# A nanobody against a limonene-1,2-epoxide hydrolase domain

The target is a limonene-1,2-epoxide hydrolase catalytic domain protein from Gammaproteobacteria.

Target sequence: MLVTNNEETVKRFCEAWDEMDQDTILSLMSDDAVYHNLPLGPLKGREQIAGSVEGFLKMTASTEFKILTLVADGKRVVTERVDTFAFKDGTMMEELPVLGIFEFDNNGKISSWREYWDMQDWLKRGGPVL

Starting nanobody, numbered sequentially rather than by an antibody scheme: QVQLQESGGGLVQAGGSLRLSCAASGNTDNILNTGWYRQAPGKEREFVAGIGKSGGTVYADSVKGRFTISRDNAKNTVYLQMNSLKPEDTAVYYCAVRHLEGVVTLEQYQYWGQGTQVTVSS

Modelled complex:
């Protein structure tokens, strides 16, 4: 594995979200990963994460994770993004600022994914009530 | 309050084109997205195309590649360009607006136009 693999893993992960490719998204995460959208509760382990990802992608027509800044320190990767979701029923949530922090296990899989964003901003940009 | 007026419907031969307009008036500053929906006799209303405040678009699979949604912000008007029309596109077309005031009510769209008839003859 190359020394920069964590940064490449996160870039591929965001691309997989843009492609709405559930299999790739899950393959880049560890079996015991924790996925936490901070305004919501954490999801722990592959079963909970897979269920949430599957449910979200089924209702969604397109996803865009637009990376503005990426910083890595050898143990973590931090992305500053704006995210857009277009849903199959015609509603949209557009350009939500998000800061994502990624941590990795010894096999280079994402073991922690924390997503920092503002629930009120989500609503103002068209997000459904959660 | 937002008022919506559709126009541009009519009778057209299969393979032809029409352009629908949805003019919005009233409290238009907080419109989050605008969508076109259609309803054929005896069928449920179905989504056709949508455009967001930032210009993102989404289309139903049955119209992808044939229909284009666009917006003129100066006129508060959303357009639906319908090309390669088929008899199956025959329906009343409605525009609908999702407004910031309605986000907390769980209603998908708060304002609807009265509809414009599109008839595609074979």
């Amino acid at each position: 594995m190359l020394v920069t693999n964590n940064e490449e893993t996160v870039k591929r992960f965001c691309e997989a979200w843009d492609e709405m490719d559930q299999d790739t998204i899950l393959s880049l995460m560890s079996d015991d990963a924790v996925y936490h959208n901070l305004p919501l509760g954490p999801l722990k382990g592959r079963e909970q994460i897979a269920g949430s990802v599957e449910g979200f992608l089924k209702m969604t027509a397109s996803t865009e994770f637009k990376i503005l800044t990426l910083v890595a320190d050898g143990k973590r990767v931090v992305t500053e993004r704006v995210d857009t979701f277009a849903f199959k029923d015609g509603t949209m949530m557009e350009e939500l600022p998000v800061l994502g922090i990624f941590e990795f296990d010894n096999n280079g899989k994402i073991s922690s994914w924390r997503e920092y964003w503002d629930m009120q901003d989500w609503l103002k940009r068209g997000g459904p009530v959660l | 309050q937002v008022q919506l007026q559709e126009s541009g419907g009519g009778l057209v031969q299969a393979g032809g084109s029409l352009r629908l307009s949805c003019a919005a008036s009233g409290n238009t500053d907080n419109i989050l997205n605008t969508g076109w929906y259609r309803q054929a006799p005896g069928k449920e209303r179905e989504f056709v195309a949508g455009i967001g405040k930032s210009g993102g678009t989404v289309y139903a699979d049955s119209v992808k590649g044939r229909f284009t949604i666009s917006r003129d912000n100066a006129k508060n008007t959303v357009y639906l360009q319908m090309n390669s029309l088929k008899p199956e596109d025959t329906a009343v077309y409605y525009c609908a607006v999702r407004h910031l005031e309605g986000v907390v009510t769980l209603e998908q769209y708060q304002y609807w136009g009265q509809g414009t008839q599109v008839t595609v003859s074979s």

All structures and outcomes here are computed predictions, untested by experiment.

## Trial 1: G52V/S54I/V58F

Of the starting design and the G52V/S54I/V58F variant, the better predicted binder is the starting design, which remains the working design. All three positions lie in CDR2. Gly52 grazes target Met92 and Glu94, Ser54 packs against Glu94 and makes a backbone hydrogen bond to it, and Val58 rests on target Gly90 and Met92. The variant has no reliable pose. Its larger hydrophobic side chains may crowd a loop that runs close to the target's strand.

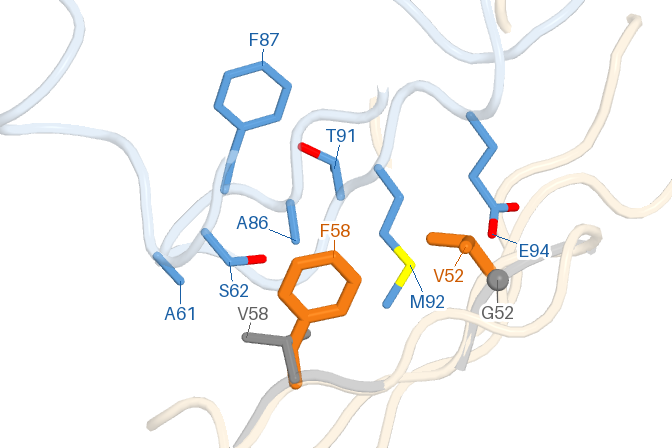
V58F and G52V, laid onto the earlier pose near target Ala86, Met92 and Glu94, with old side chains gray, new ones orange and target residues blue. Each close-up shows one of several predicted models, with close polar atoms joined by dashes; only those that persist from model to model count as bonds in the text.

## Trial 2: G52F/S54K

The modelled interface after G52F/S54K is plausibly less stable, and the pair is dropped. No dependable pose emerges. Lysine at 54 might be expected to suit the acidic target Glu94, but it arrives with an aromatic ring where Gly52 has only a hydrogen. Crowding at 52 could mask any benefit.

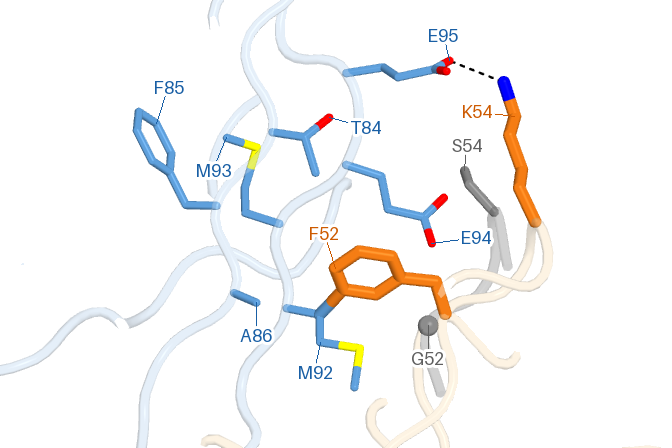
G52F and S54K near target Met92, Glu94 and Glu95.

## Trial 3: L106T/Q110I

L106T/Q110I is predicted to be an improvement and becomes the working design. In CDR3, Leu106 has no persistent contact, whereas Thr106 packs against Leu123 and Lys124 on a target helix. Position 110 makes no lasting contact as either residue.

Other contacts shift too. Binder Arg98 trades its hydrogen bond to the target Gly126 backbone for one to Thr91, while binder Gln108 bonds to the target Leu123 backbone and packs on Gly126. Binder Asn33 loses its bond to the target Gly90 backbone, and binder Val103 leaves target Leu123. The smaller threonine may let CDR3 settle against the helix, although neither substitution is tested alone.

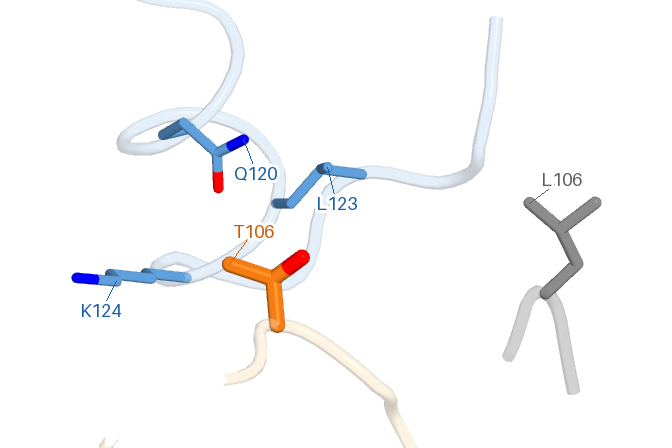
L106T beside target Gln120, Leu123 and Lys124, with the old binder laid onto the new pose.

## Trial 4: G52D/G56D/T106S

Between the working design and G52D/G56D/T106S, the working design is predicted to bind far better and is kept. The variant cannot be placed with confidence. Both CDR2 glycines lightly touch target Met92 and Glu94, so aspartates there could be repelled by the glutamate. Serine at 106 also lacks threonine's methyl group, which may help it pack on target Leu123 and Lys124.

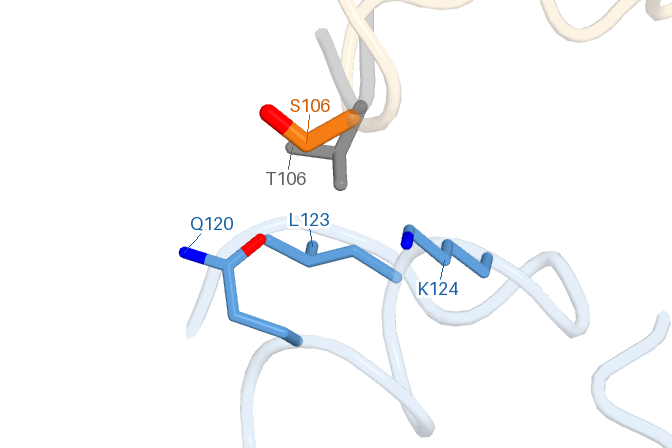
T106S, laid onto the earlier pose beside target Gln120, Leu123 and Lys124.

## Trial 5: L32F/L100P

After L32F/L100P, the interface is predicted to be much less stable, and both substitutions are discarded. Leu32 in CDR1 brushes target Glu94 and the stretch from Lys124 to Gly126, while Leu100 in CDR3 packs on Lys124. The variant's pose is uncertain. Phenylalanine may be too large here, or proline may distort CDR3 by restricting its backbone.

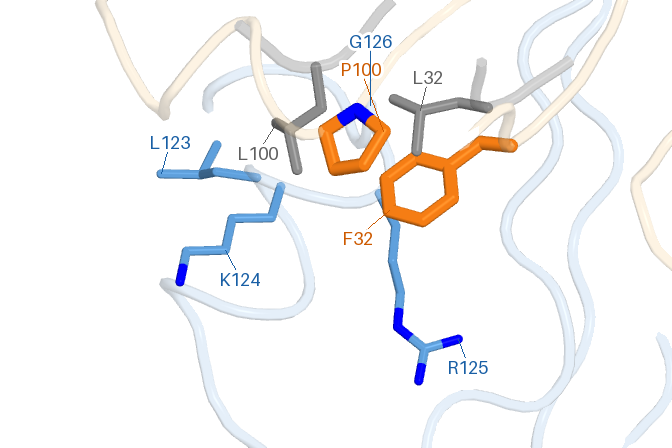
L32F and L100P near target Leu123, Lys124, Arg125 and Gly126.

## Trial 6: N33Y

N33Y is computed to be a large impairment and is not kept. Asn33 in CDR1 packs against target Met92, and with tyrosine no trustworthy pose remains. Aromatic rings often pair well with methionine, but this site probably lacks room for one. As the only substitution, tyrosine accounts for the predicted loss.

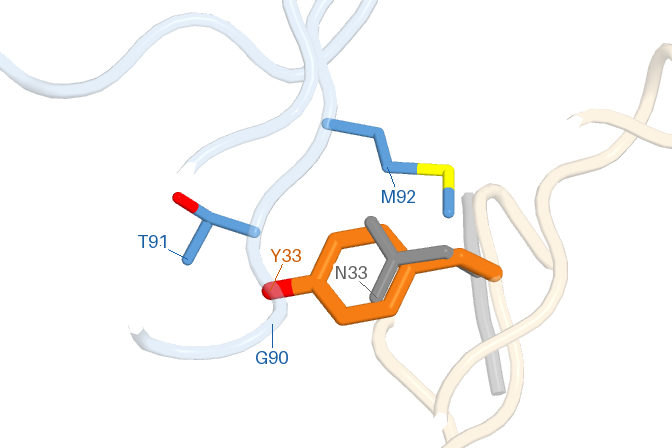
N33Y beside target Gly90, Thr91 and Met92.

## Trial 7: N33D/R98S

Compared with N33D/R98S, the working design is by far the better predicted binder and stays in place. The variant finds no convincing pose. Aspartate keeps the size of Asn33 but brings a charge next to the nonpolar target Met92. Serine is probably too short to replace Arg98 of CDR3, which both packs on target Thr91 and hydrogen-bonds to it. Either change could be responsible.

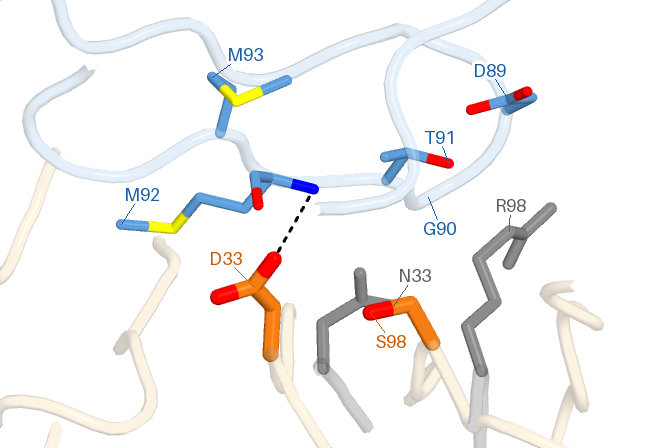
N33D and R98S near target Asp89, Gly90, Thr91 and Met92.

## Trial 8: N33Y/I51L

The modelled interface with N33Y/I51L is plausibly far less stable, so the working design is unchanged. Ile51 in CDR2 only skims target Met92, the residue on which binder Asn33 packs. The pose is again unresolved. Tyrosine alone gives a similar result, so leucine fails to rescue it, and its own effect remains unknown.

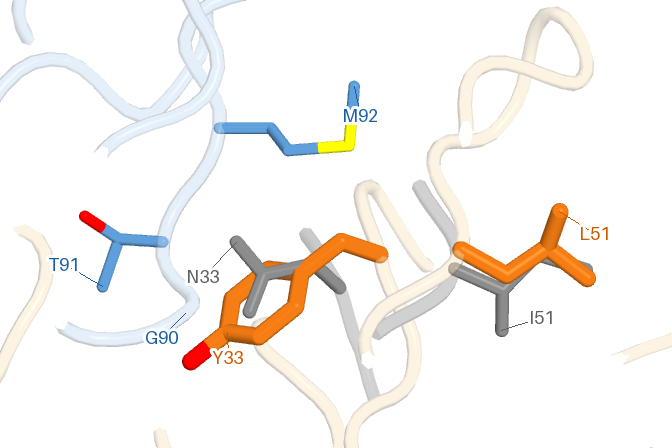
N33Y and I51L near target Gly90, Thr91 and Met92.

## Trial 9: G56K

G56K is a probable improvement in predicted binding and joins the working design. Gly56 makes only glancing contact with target Met92 and Glu94, whereas Lys56 reaches Thr84 on a neighboring target strand and packs against it. Its long, flexible chain appears to supply contact that glycine cannot. A positive charge may also suit the vicinity of Glu94, although no salt bridge is seen.

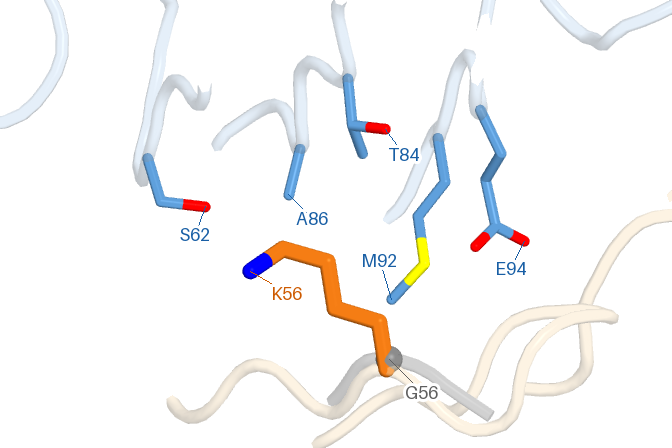
G56K among target Ser62, Thr84, Ala86, Met92 and Glu94.

## Trial 10: I51M/G52K/V58F

Of the working design and I51M/G52K/V58F, the predictions strongly prefer the working design, which is retained. Ile51 and Gly52 both graze target Met92, and Val58 now packs on target Ala86 and Met92. The variant has no credible pose. Lysine at 52 and phenylalanine at 58 add considerable bulk, repeating the pattern of trial 1, so crowding is again a reasonable inference.

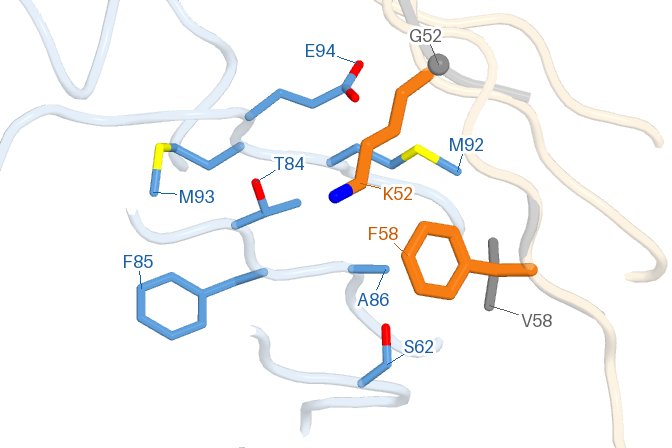
V58F and G52K, laid onto the earlier pose near target Thr84, Ala86, Met92 and Glu94.

## Trial 11: T28I/T105S/T106V

The interface after T28I/T105S/T106V is predicted to be about as stable as before, and the substitutions are not adopted. Position 28 in CDR1 has no regular contact either way. In CDR3, serine at 105 gives up a faint touch on target Lys124. Thr106, by now packing on target Gln120 and Leu123, becomes a valine that packs on Lys124. Valine resembles threonine in shape, suggesting that compact size matters more here than the hydroxyl.

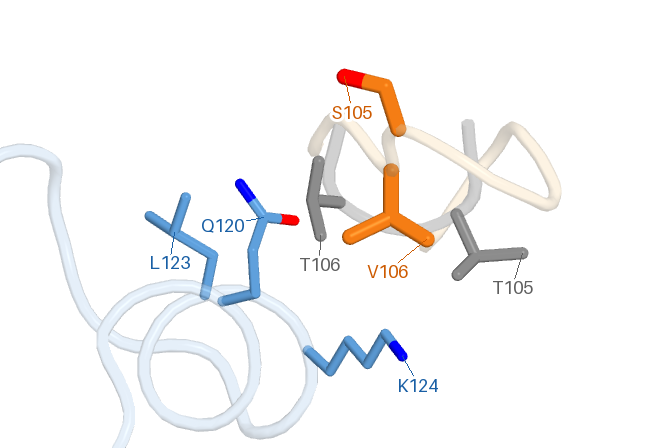
T106V and T105S beside target Gln120, Leu123 and Lys124.

## Trial 12: G50R/K56T/L100K

G50R/K56T/L100K is predicted to impair binding severely and is set aside. No reliable pose is found, and each substitution offers a possible reason. Arginine needs far more room than Gly50, which lies just against target Met92 at the start of CDR2. Threonine may fall short of target Thr84, which Lys56 reaches. Lysine at 100 brings a like charge toward target Lys124.

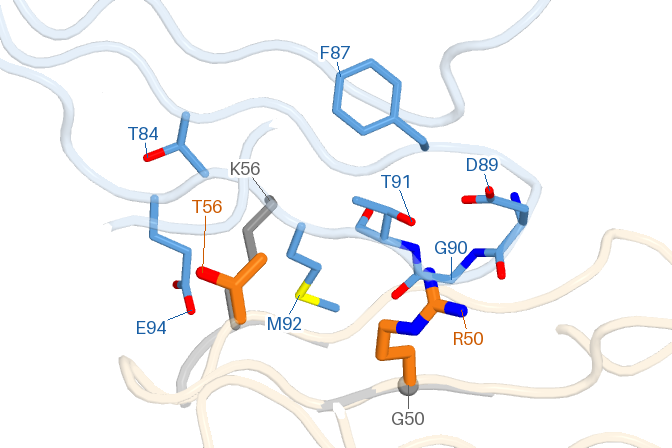
K56T and G50R, laid onto the earlier pose near target Thr84, Asp89, Met92 and Glu94.

## Trial 13: G52A/S54T/R98N

Against G52A/S54T/R98N, the working design is expected to be much the better binder and carries on. The variant's placement is uncertain. The CDR2 changes are small, adding a methyl group each to Gly52 and to Ser54, which hydrogen-bonds to target Glu94. Arg98 at this stage bonds to target Thr91 and to the backbone of Asp89 and Gly90, a network that the shorter asparagine is unlikely to span. Even so, the CDR2 changes cannot be cleared.

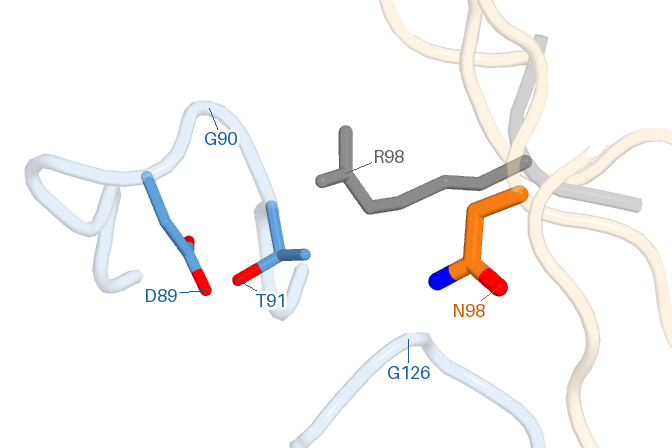
R98N near target Asp89, Gly90, Thr91 and Gly126.

## Trial 14: L100S

With L100S, the modelled interface is plausibly as stable as before, and the working design keeps leucine. Serine loses the packing of Leu100 on target Lys124, but binder Thr105 takes up contact with that lysine. The leucine therefore seems dispensable, perhaps because another part of CDR3 can cover the same surface.

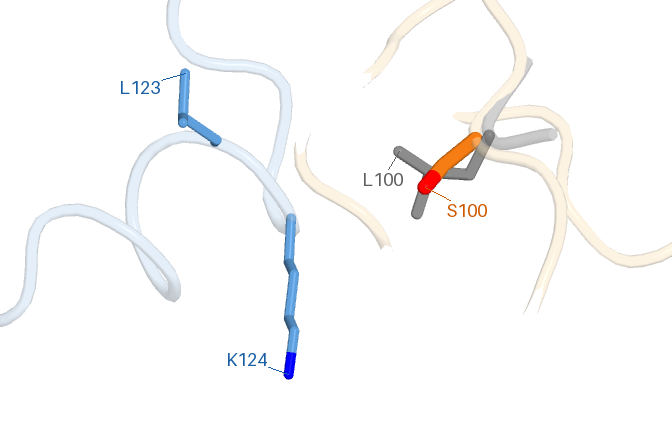
L100S beside target Leu123 and Lys124.

## Trial 15: G52R

G52R is a large predicted impairment and is rejected. Replacing the glycine that skirts target Met92 and Glu94 leaves no dependable pose, despite arginine's complementary charge. This trial isolates position 52, and every other replacement there, even alanine, belongs to a variant that also fares worse. The site probably has no room for a side chain, or needs a backbone shape that favors glycine.

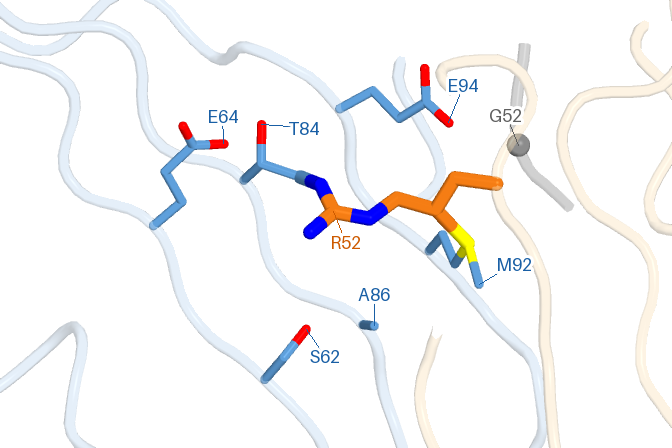
G52R among target Thr84, Ala86, Met92 and Glu94.

## Trial 16: T106K/Q108F

Of the working design and T106K/Q108F, the working design is the far better predicted binder and is kept. Here the variant does have a pose. Lys106 only brushes target Leu123, where threonine packs on Gln120 and Leu123. Phe108 packs on target Leu123 and Gly126 but loses the hydrogen bonds of Gln108 to the backbone of Leu123 and Gly127. Binder Lys56 gains a salt bridge with target Glu64. Neither that bridge nor the ring appears to repay the lost CDR3 contacts.

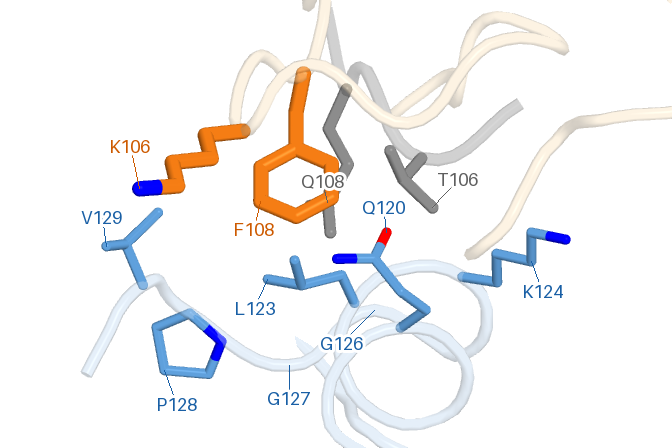
Q108F and T106K near target Gln120, Leu123, Lys124, Gly126 and Gly127.

## Trial 17: S54R/T57I

The modelled interface after S54R/T57I is plausibly more stable, and this variant becomes the working design. Ser54 hydrogen-bonds to target Glu94. Arg54 makes a backbone hydrogen bond to that residue and packs along target Glu94, Glu95 and Arg125. The nearby glutamates may offset its closeness to the like-charged Arg125. Ile57 gives up threonine's slight contact with target Met92.

Binder Gly55 and Lys56 also gain backbone hydrogen bonds to Glu94, and Lys56 packs on Met92, while framework Phe47 loses contact with target Asp89. CDR2 seems to fit the strand more closely, although the credit cannot be divided between the substitutions.

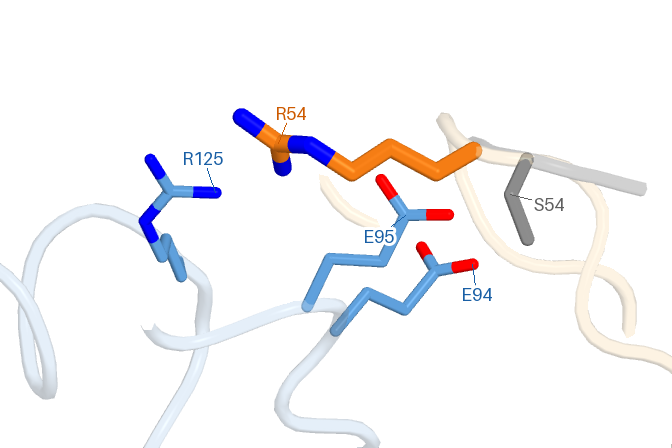
S54R beside target Glu94, Glu95 and Arg125.

## Trial 18: V58A/H99A/V104D

V58A/H99A/V104D is computed to be an improvement and is carried forward. Ala58 only lightly meets target Ala86 and Met92, where valine packs. In CDR3, position 99 has no sustained contact before or after, and Asp104 loses valine's marginal touch on target Lys124. These contacts do not explain the gain.

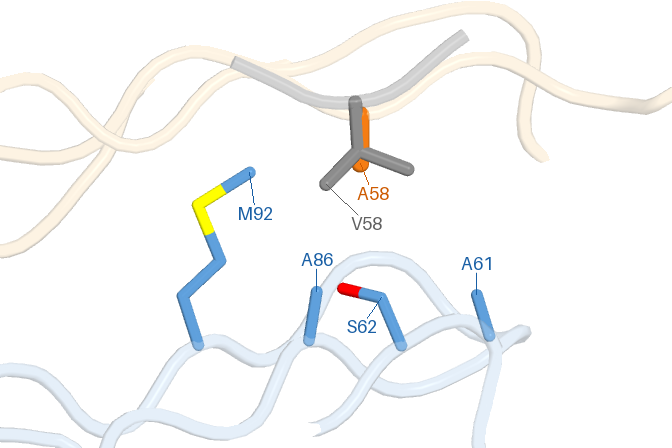
V58A near target Ala61, Ser62, Ala86 and Met92.

## The final design

The best design overall carries S54R/G56K/T57I/V58A/H99A/V104D/L106T/Q110I. It is predicted to bind far better than the starting nanobody, and its interface is modelled with confidence.

Final sequence: QVQLQESGGGLVQAGGSLRLSCAASGNTDNILNTGWYRQAPGKEREFVAGIGKRGKIAYADSVKGRFTISRDNAKNTVYLQMNSLKPEDTAVYYCAVRALEGVDTTEQYIYWGQGTQVTVSS

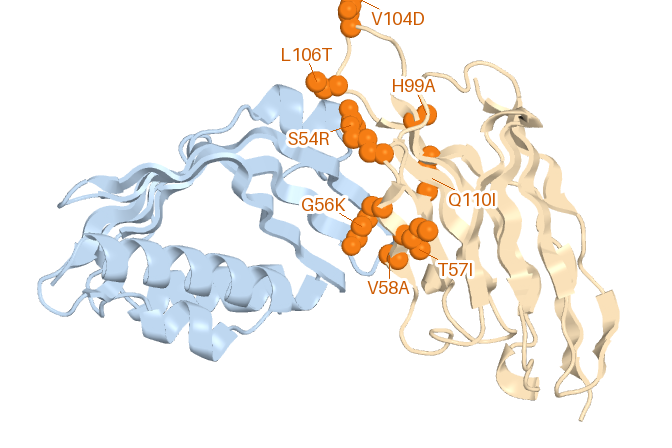
The final complex, with the target pale blue, the binder pale orange and side chains that differ from the start as orange spheres.

## What this target wants from a binder

The predictions favor a CDR2 that lies close along the target strand, with binder residues 53 to 56 making backbone hydrogen bonds to Glu94. Long, basic side chains suit two positions: Arg54 lies across target Glu94, Glu95 and Arg125, and Lys56 packs on target Thr84, Met92 and Glu94 while bonding to Ser62. Framework Tyr37 and Phe47 hold the target turn at Asp89 and Gly90.

In CDR3, the favored designs keep Arg98 to reach target Thr91 and Gln108 to hydrogen-bond to the target backbone at Leu123 and Gly127. A compact, branched residue at 106, threonine or probably valine, suits the target helix, while position 100 tolerates serine.

The clearest things to avoid are arginine in place of Gly52 and tyrosine in place of Asn33. Evidence from combined substitutions also argues against any other side chain at 52, bulk at 50 or 58, acidic residues facing target Glu94, shortening Arg98, and trading the hydrogen bonds of Gln108 for an aromatic ring.